# Reshaping a minibinder against glutathione S-transferase

The target was a glutathione S-transferase from Hyphomicrobiales, possibly a single domain of it, and the binder was a 92-residue minibinder.

Target sequence: MTQDFRPVVYLKNGCPFCFKLRVALLEMGSIDEVEIRTFSSGTPEEAAIRERLSGRVEKVSFPVVEISPDEFRTESDELIAHFAGQKQIDPSTLPTLQAYIDGPFAKLQQLFRENRDLKKEVSA

Starting binder: GSEDEEEEDLDEDDWEDAEDDEGVEDPVEEFMQVFRRWLKLVAKLIGRLLKAAKTEKQRKAAEELVKELFEMFFSIFLKELEELRELRRKKG

This is the structural model for those sequences.
């Protein structure tokens, strides 16, 4: 019996993977079924969250969801699949989520790859 | 009747062409291409986000997502592009 625990979703402001999960939750109608907690990089809030997660996940990363008291899961695609499964939704059918993934998100990843490759060439 | 489907609307072919443009010599010109294409995709995404919001609470959530799209642009896209421009200057 799950009493009244509402999953808590920790989202880092400006994180494209956190954005991906938020879009999915909105499009699936799940926003009202979770508690969203956002924070900014370099704040005491981020530090407190990272300390609480230490030892409870293999690698601290965001987004992260507390699915039951003190039980945390990471990896945005796995989290999306988890919430989609609860509603029997196939995430690949969500046109808004796919527009983000195939559009702005994909272009951001391209820039990250190009920047990384150029850094290797400079050797500095 | 004219066939207006060839105009500047974004599609997946535009993104693939950008990935094949290893011949682009100037990072500033590359940024302007990416920026223009990104804006078109963002406009499409904003429309879909607002359409997906059926309730007042969902509408508020969609508005926050639109705001975050612009914050991602300034905190991520511009930072990464500036690093690329600086690396190019050091390389010569």
């Amino acid at each position: 019996m799950t009493q009244d625990f509402r999953p808590v979703v920790y989202l880092k402001n400006g994180c494209p993977f956190c954005f991906k999960l938020r879009v999915a939750l909105l499009e699936m109608g799940s926003i009202d079924e979770v508690e969203i907690r956002t924070f900014s990089s370099g704040t005491p809030e981020e530090a407190a969250i990272r300390e609480r997660l230490s030892g409870r996940v293999e690698k601290v990363s965001f987004p992260v969801v507390e699915i039951s008291p003190d039980e945390f899961r990471t990896e945005s695609d796995e989290l999306i699949a988890h919430f989609a499964g609860q509603k029997q939704i196939d995430p690949s059918t969500l046109p808004t989520l796919q527009a983000y993934i195939d559009g702005p998100f994909a272009k951001l990843q391209q820039l990250f790859r190009e920047n990384r490759d150029l850094k290797k060439e400079v050797s500095a | 009747g004219s066939e207006d489907e060839e105009e500047e609307d974004l599609d997946e072919d535009d993104w693939e062409d950008a990935e094949d443009d290893e011949g682009v010599e100037d990072p500033v010109e590359e940024f302007m291409q990416v920026f223009r294409r990104w804006l078109k995709l963002v406009a499409k995404l904003i429309g879909r986000l607002l359409k997906a919001a059926k309730t007042e609470k969902q509408r508020k959530a969609a508005e926050e997502l639109v705001k975050e799209l612009f914050e991602m642009f300034f905190s991520i896209f511009l930072k990464e592009l500036e690093e690329l421009r600086e690396l190019r200057r050091k390389k010569g």

The site was mostly helical, with hydrophobic target residues such as F19, V23, P104, L108 and L111 alongside charged ones such as R22, K107, E114 and K119. The binder met it with two helices.

Every structure and binding effect described here was computed rather than measured. Each variant was made from, and compared with, the parent sequence, meaning the best design up to that point. Replacements were carried forward only where stated.

## 1. E80->V

The binder was changed by E80->V, and severe impairment of binding was predicted. In helix 2, E80 had rested against target F112 and hydrogen-bonded to target N115. The variant could not be placed reliably, plausibly because valine is shorter and its side chain cannot form that bond.

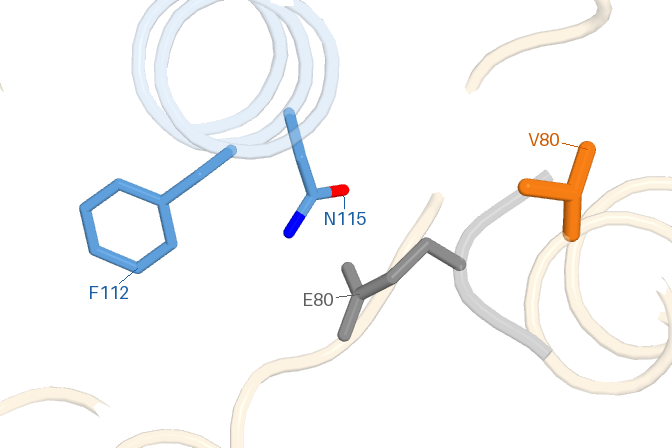
E80->V, with the old side chain in gray, the new one in orange, and target F112 and N115 in blue. Each close-up shows one of several predicted models, with close polar atoms joined by dashes; some don't hold up in repeat predictions, and the text doesn't count them.

## 2. E64->Y + L69->I + L87->G

Modeling suggested that E64->Y + L69->I + L87->G loosened binding. Along helix 2, E64 had grazed target R22, L69 had met target F19, and L87 had covered target L118, K119 and V122. Glycine removed the last of these side chains, but with the new arrangement uncertain, no single replacement could be blamed.

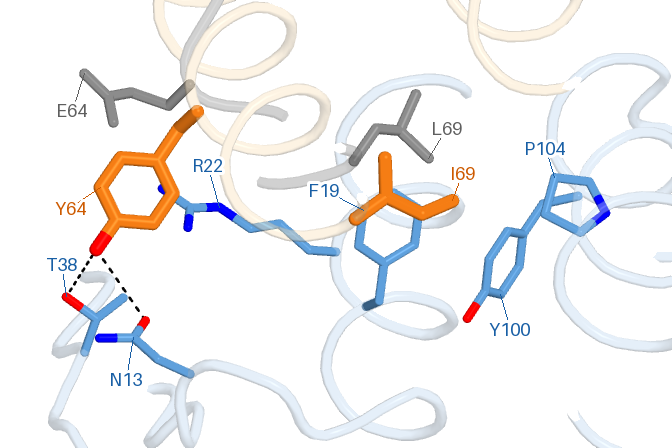
E64->Y + L69->I, with target N13, F19, R22, T38, Y100 and P104.

## 3. E19->P + E64->Q + L69->K

Once E19->P + E64->Q + L69->K was introduced, the design became a much weaker predicted binder, without a dependable placement. Binder E19, in a loop, had made no lasting contact, and E64 very little. Putting a charge where L69 had met the ring of target F19 was a plausible cause, though not isolated.

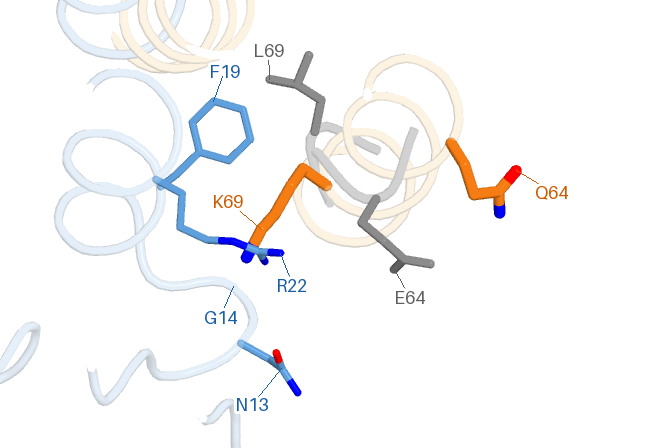
L69->K + E64->Q overlaid on the parent complex, with target N13, G14, F19 and R22.

## 4. E30->K + A62->D + E83->A

The computed outcome for E30->K + A62->D + E83->A was a large loss. E30, in helix 1, had sat near the like-charged target E114, so lysine might have helped. In helix 2, however, alanine could not keep E83's salt bridge to target K119, and aspartate brought charge where A62 had brushed target L26. No trustworthy complex emerged, and these effects could not be separated.

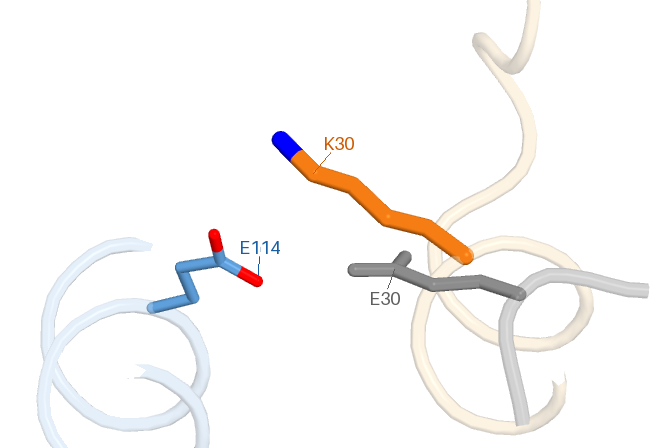
E30->K, with target E114.

## 5. L84->K

The L84->K variant's predicted binding was stronger than that of the parent sequence. In helix 2, leucine had leaned on target N115 and L118. Lysine instead lay against target L111 and formed a salt bridge with target E114, probably suiting this spot because it pairs a hydrocarbon stem with a positive tip.

The binder shifted, bringing its L81 onto target L111 and its E83 and L87 onto target N115, while giving up some contact with target P16, L108 and V122. This variant became the parent sequence.

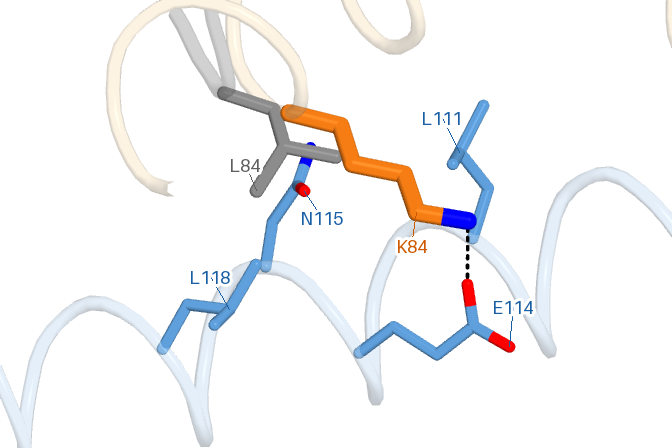
L84->K, with target L111, E114, N115 and L118.

## 6. W38->L

With W38->L, the binder was expected to bind far less readily. The tryptophan, in helix 1, had lain against target P104 and K107. Leucine is also hydrophobic but offers no broad, flat ring, which may explain why no settled binding arrangement was found.

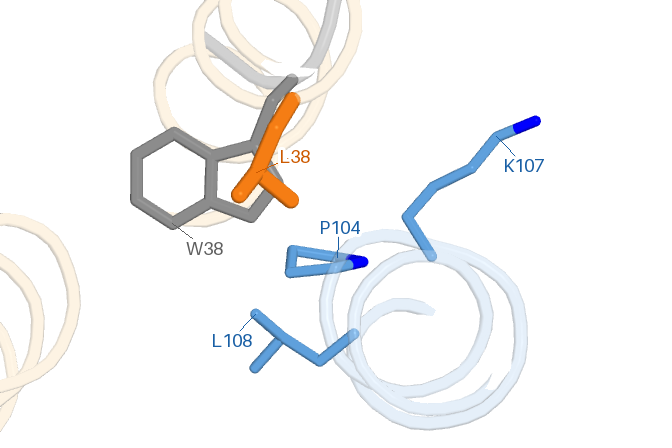
W38->L, with target P104, K107 and L108.

## 7. E30->A

The replacement E30->A was followed by a large predicted impairment, and the binder's position became uncertain. In the current parent sequence, this helix 1 glutamate had no persistent contact with the target, so the contacts did not explain the result.

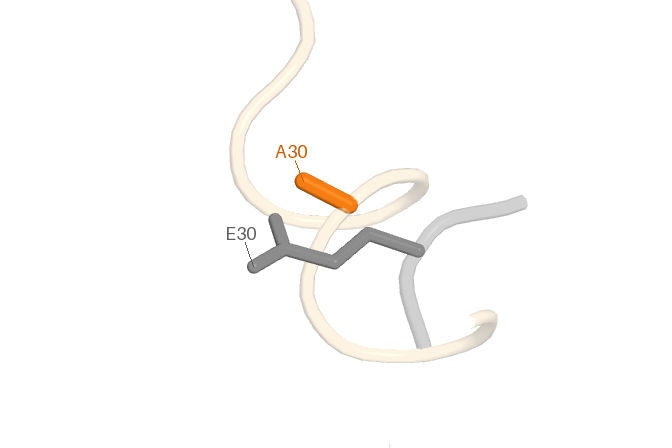
E30->A, with no target residue near enough to be drawn.

## 8. E64->K + L65->F + L69->Y

Modeling suggested that E64->K + L65->F + L69->Y greatly loosened binding. Binder E64 had by now formed a salt bridge with target R22, L65 had nestled among target F19, R22, V23 and L26, and L69 had touched target F19. Charge repulsion or crowding by the new rings on helix 2 could have contributed, but no reliable structure showed either.

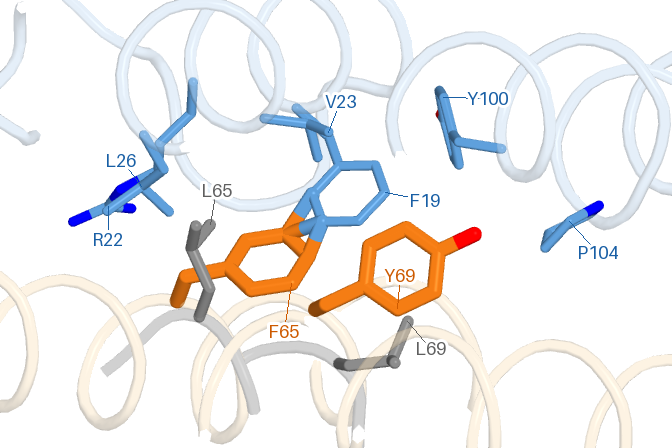
L65->F + L69->Y, with target F19, R22, V23, L26, Y100 and P104.

## 9. L49->Y + I76->A + L81->K

Once L49->Y + I76->A + L81->K was introduced, predicted binding became much weaker and its geometry unclear. L49 in helix 1 had contacted target V23 and T96, while I76 and L81 in helix 2 had met target L108 and L111, respectively. These hydrophobic positions were enlarged, trimmed and charged, in that order, and any of those changes could have hurt.

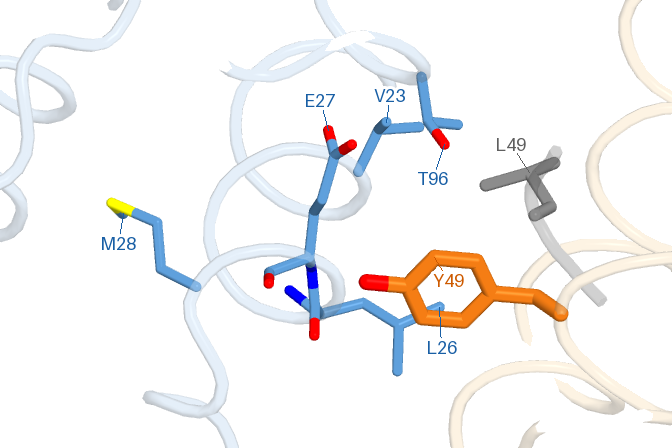
L49->Y, with target V23, L26, E27, M28 and T96.

## 10. E19->L + L41->E + F73->I

For E19->L + L41->E + F73->I, the predicted outcome was a large loss. In helix 2, F73 had reached target P16, F19, Y100 and L108, whereas isoleucine held no stable contact. In helix 1, E41 kept leucine's contact with target P104 but not G103. Binder position 19 merely skimmed target E114 instead of Q110, and the binder shifted. Losing the ring or adding charge beside a proline could each have been costly.

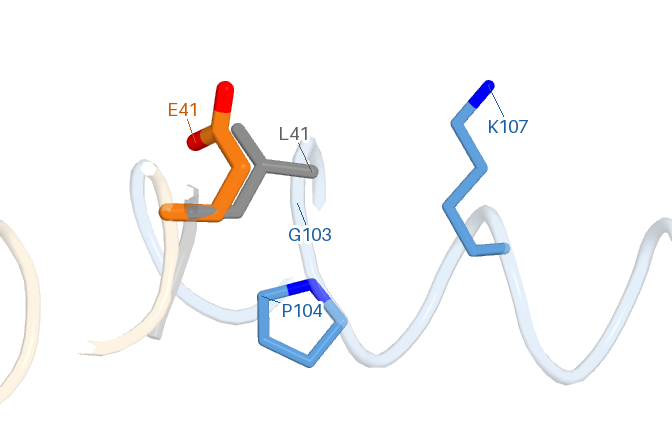
L41->E, with target G103, P104 and K107.

## 11. E19->Q + R48->I + A62->Y

The E19->Q + R48->I + A62->Y variant's computed binding was far weaker than that of the parent sequence. R48 in helix 1 had rested on target P95 and T96, while binder E19 and A62 had only grazed target Q110 and L26. Tyrosine may have been too large for alanine's space, but without a reliable complex this remained conjecture.

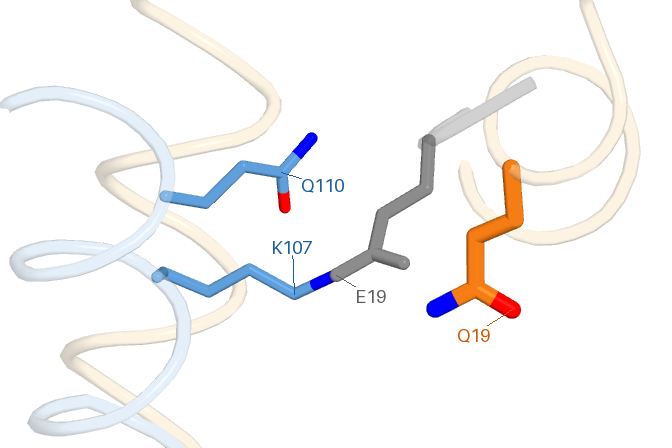
E19->Q overlaid on the parent complex, with target K107 and Q110.

## 12. Q58->N

Carrying Q58->N, the binder was predicted to bind less readily. Glutamine in helix 2 had touched target L26, and asparagine, one carbon shorter, apparently fell short. The binder also moved: its E30, F31 and V34 gained contacts with target K107, P104 and G103, respectively, while its L41 and V42 left target P104.

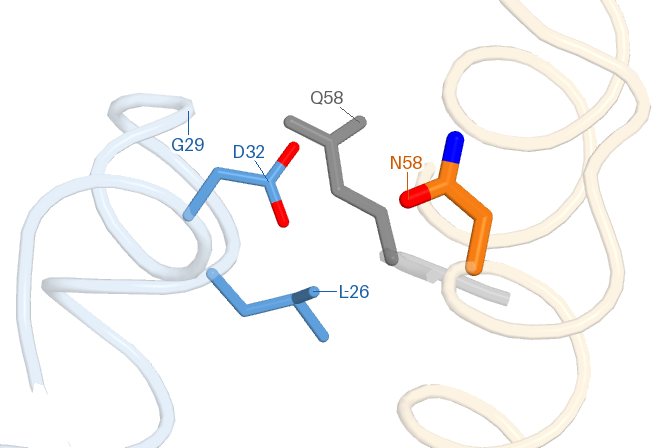
Q58->N, with target L26, G29 and D32.

## 13. E68->M + L81->I + K84->E

The binder was changed by E68->M + L81->I + K84->E, and severe predicted impairment followed, with no clear placement. In helix 2, E68 and K84 had formed salt bridges with target R22 and E114, and L81 had touched target L111. Neither bridge could survive, and glutamate would probably repel target E114, although each replacement's share was unknown.

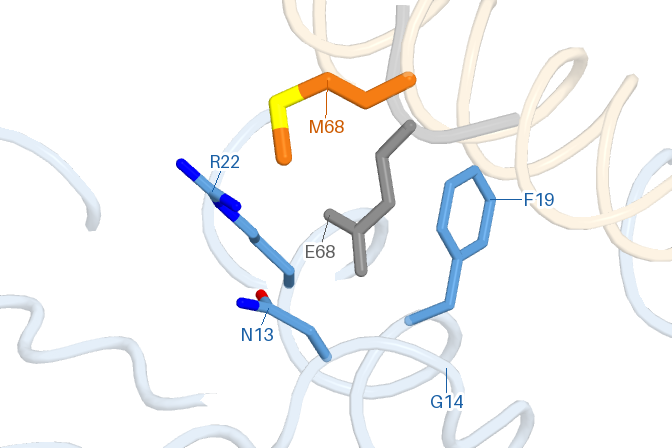
E68->M overlaid on the parent complex, with target N13, G14, F19 and R22.

## 14. L81->K

Modeling suggested that L81->K greatly loosened binding, leaving the complex ill-defined. This helix 2 leucine had lain against target L111, a contact that presumably tolerated charge poorly. Lysine had helped at binder position 84, but there it had found an acidic partner. L81->K alone could thus have accounted for variant 9's loss, without clearing the other replacements made there.

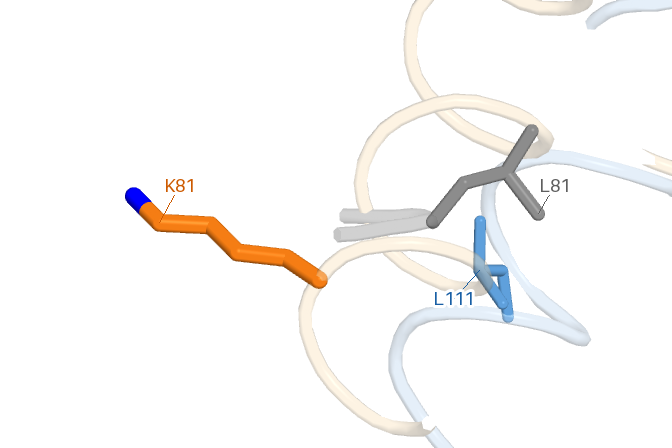
L81->K overlaid on the parent complex, with target L111.

## 15. E64->L

Once E64->L was introduced, predicted binding became neither appreciably tighter nor weaker. The salt bridge from helix 2 to target R22 gave way to a glancing contact, and the binder shifted, its E83 leaving target N115. The bridge appeared dispensable, perhaps because binder E68 also paired with that arginine.

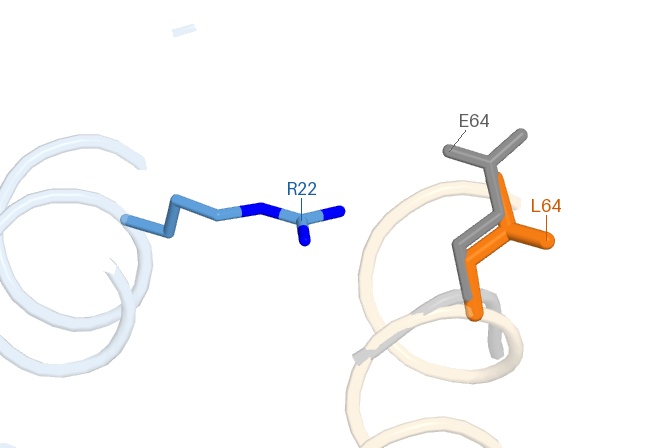
E64->L, with target R22.

## 16. W15->F

Against the parent sequence, the computed outcome for W15->F was a wash. The loop tryptophan had held no consistent contact, whereas phenylalanine settled against target F112 and R113. Binder E83 meanwhile lost touch with target N115. New contacts alone evidently did not guarantee a gain.

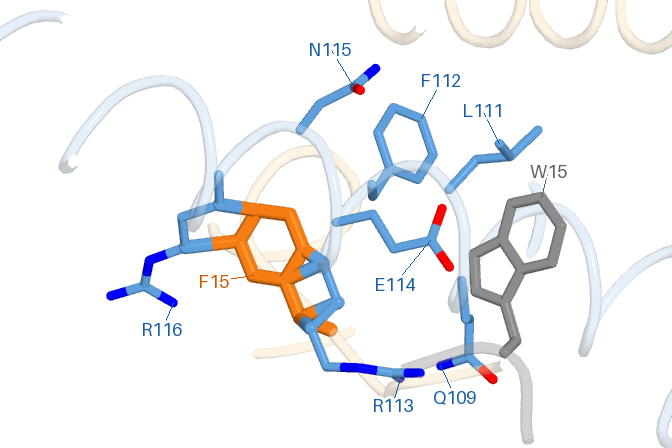
W15->F, with the old binder overlaid on the new complex, near target residues including L111, F112 and R113.

## 17. W38->M

The W38->M variant's predicted binding was far weaker than that of the parent sequence, and its position was unresolved. Flexible methionine, like leucine earlier, did not substitute for the helix 1 tryptophan against target P104 and K107. Both results suggested a need for size or ring shape beyond simple hydrophobicity.

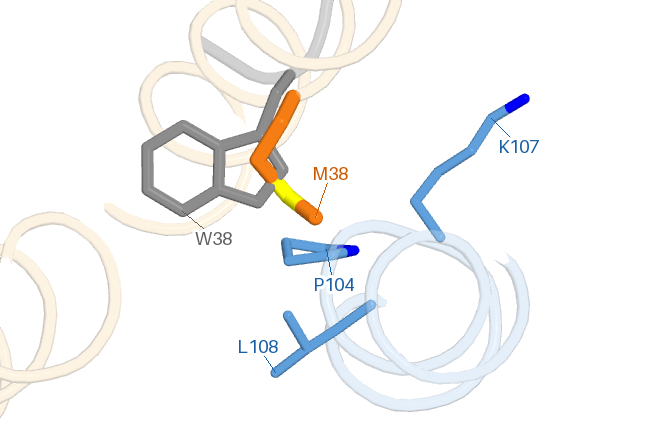
W38->M, with target P104, K107 and L108.

## 18. F31->D + I46->L + K91->L

With F31->D + I46->L + K91->L, the binder was predicted to bind far more readily. In helix 1, neither F31 nor I46 had held a lasting contact. D31 now formed a salt bridge with target K107, despite lying near the acidic target E114, and L46 reached target T96. In helix 2, L91 rested on target E121 and V122, which lysine had only brushed.

The binder shifted, so its F35 met target P104 and K107 and its W38 met target D102. Binder L41 left target G103 and P104, and binder L45 left target Y100. No replacement could be credited alone, and all three entered the parent sequence.

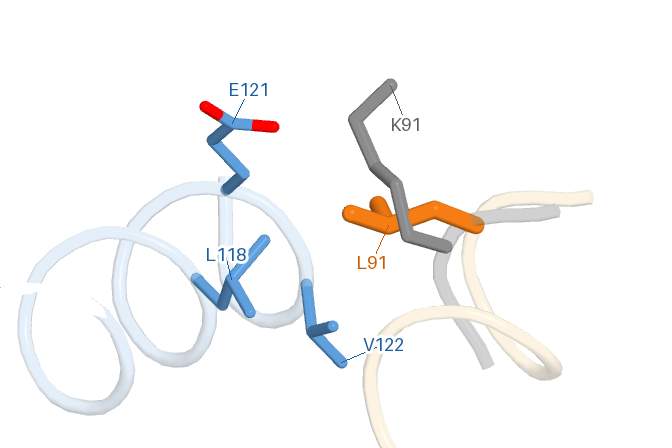
K91->L, with target L118, E121 and V122.

## 19. L46->F + E68->Y + L69->G

The change L46->F + E68->Y + L69->G led to a predicted impairment. In helix 1, position 46 traded target T96 for F19. In helix 2, Y68 hydrogen-bonded to the backbone of target K12 instead of G14 and spread over target N13, C18, F19, R22 and T38. However, G69 scarcely reached target F19, and binder D31 lost its salt bridge to target K107. Those losses, or glycine's tendency to destabilize helices, may have outweighed the added contacts.

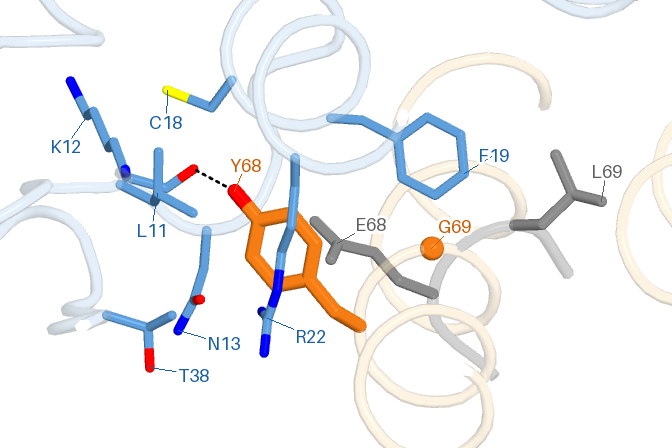
E68->Y + L69->G, with target L11, K12, N13, C18, F19, R22 and T38.

## The resulting design and the target's preferences

The best design was variant 18, carrying F31->D + I46->L + L84->K + K91->L. Its interface was modeled with confidence, and its predicted binding was far better than that of the starting binder.

Final binder: GSEDEEEEDLDEDDWEDAEDDEGVEDPVEEDMQVFRRWLKLVAKLLGRLLKAAKTEKQRKAAEELVKELFEMFFSIFLKELEEKRELRRKLG

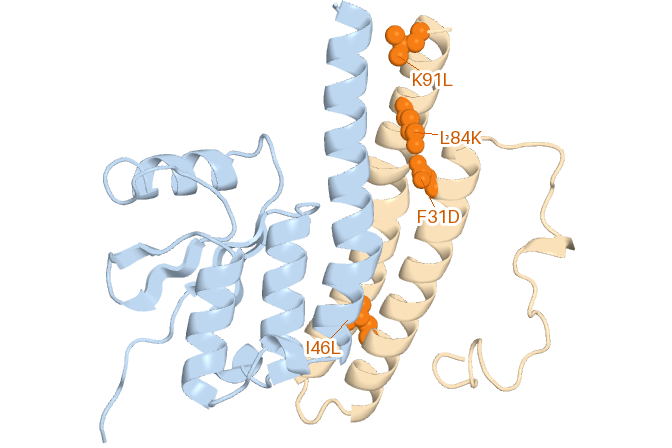
The final complex, with the target in pale blue, the binder in pale orange, and side chains that differ from the start as orange spheres.

The predictions favored a hydrophobic face spanning both binder helices. Single replacements most clearly supported tryptophan at binder position 38, against target P104, and leucine at 81, against target L111. Binder L49, L65, L69, F73 and I76 also seemed worth keeping, though they were changed only in combinations.

Around that face, the predictions favored polar side chains matched to their partners: binder E80 for target N115, K84 for target E114, and Q58 long enough to reach target L26. Binder D31, L46 and L91 were favored as a set, and E30 was preferred to alanine for unexplained reasons. Binder positions 15 and 64 tolerated phenylalanine and leucine, respectively. The predictions disfavored shrinking binder W38 or Q58, putting valine at 80 or lysine at 81, and every tested combination that replaced L69 opposite target F19.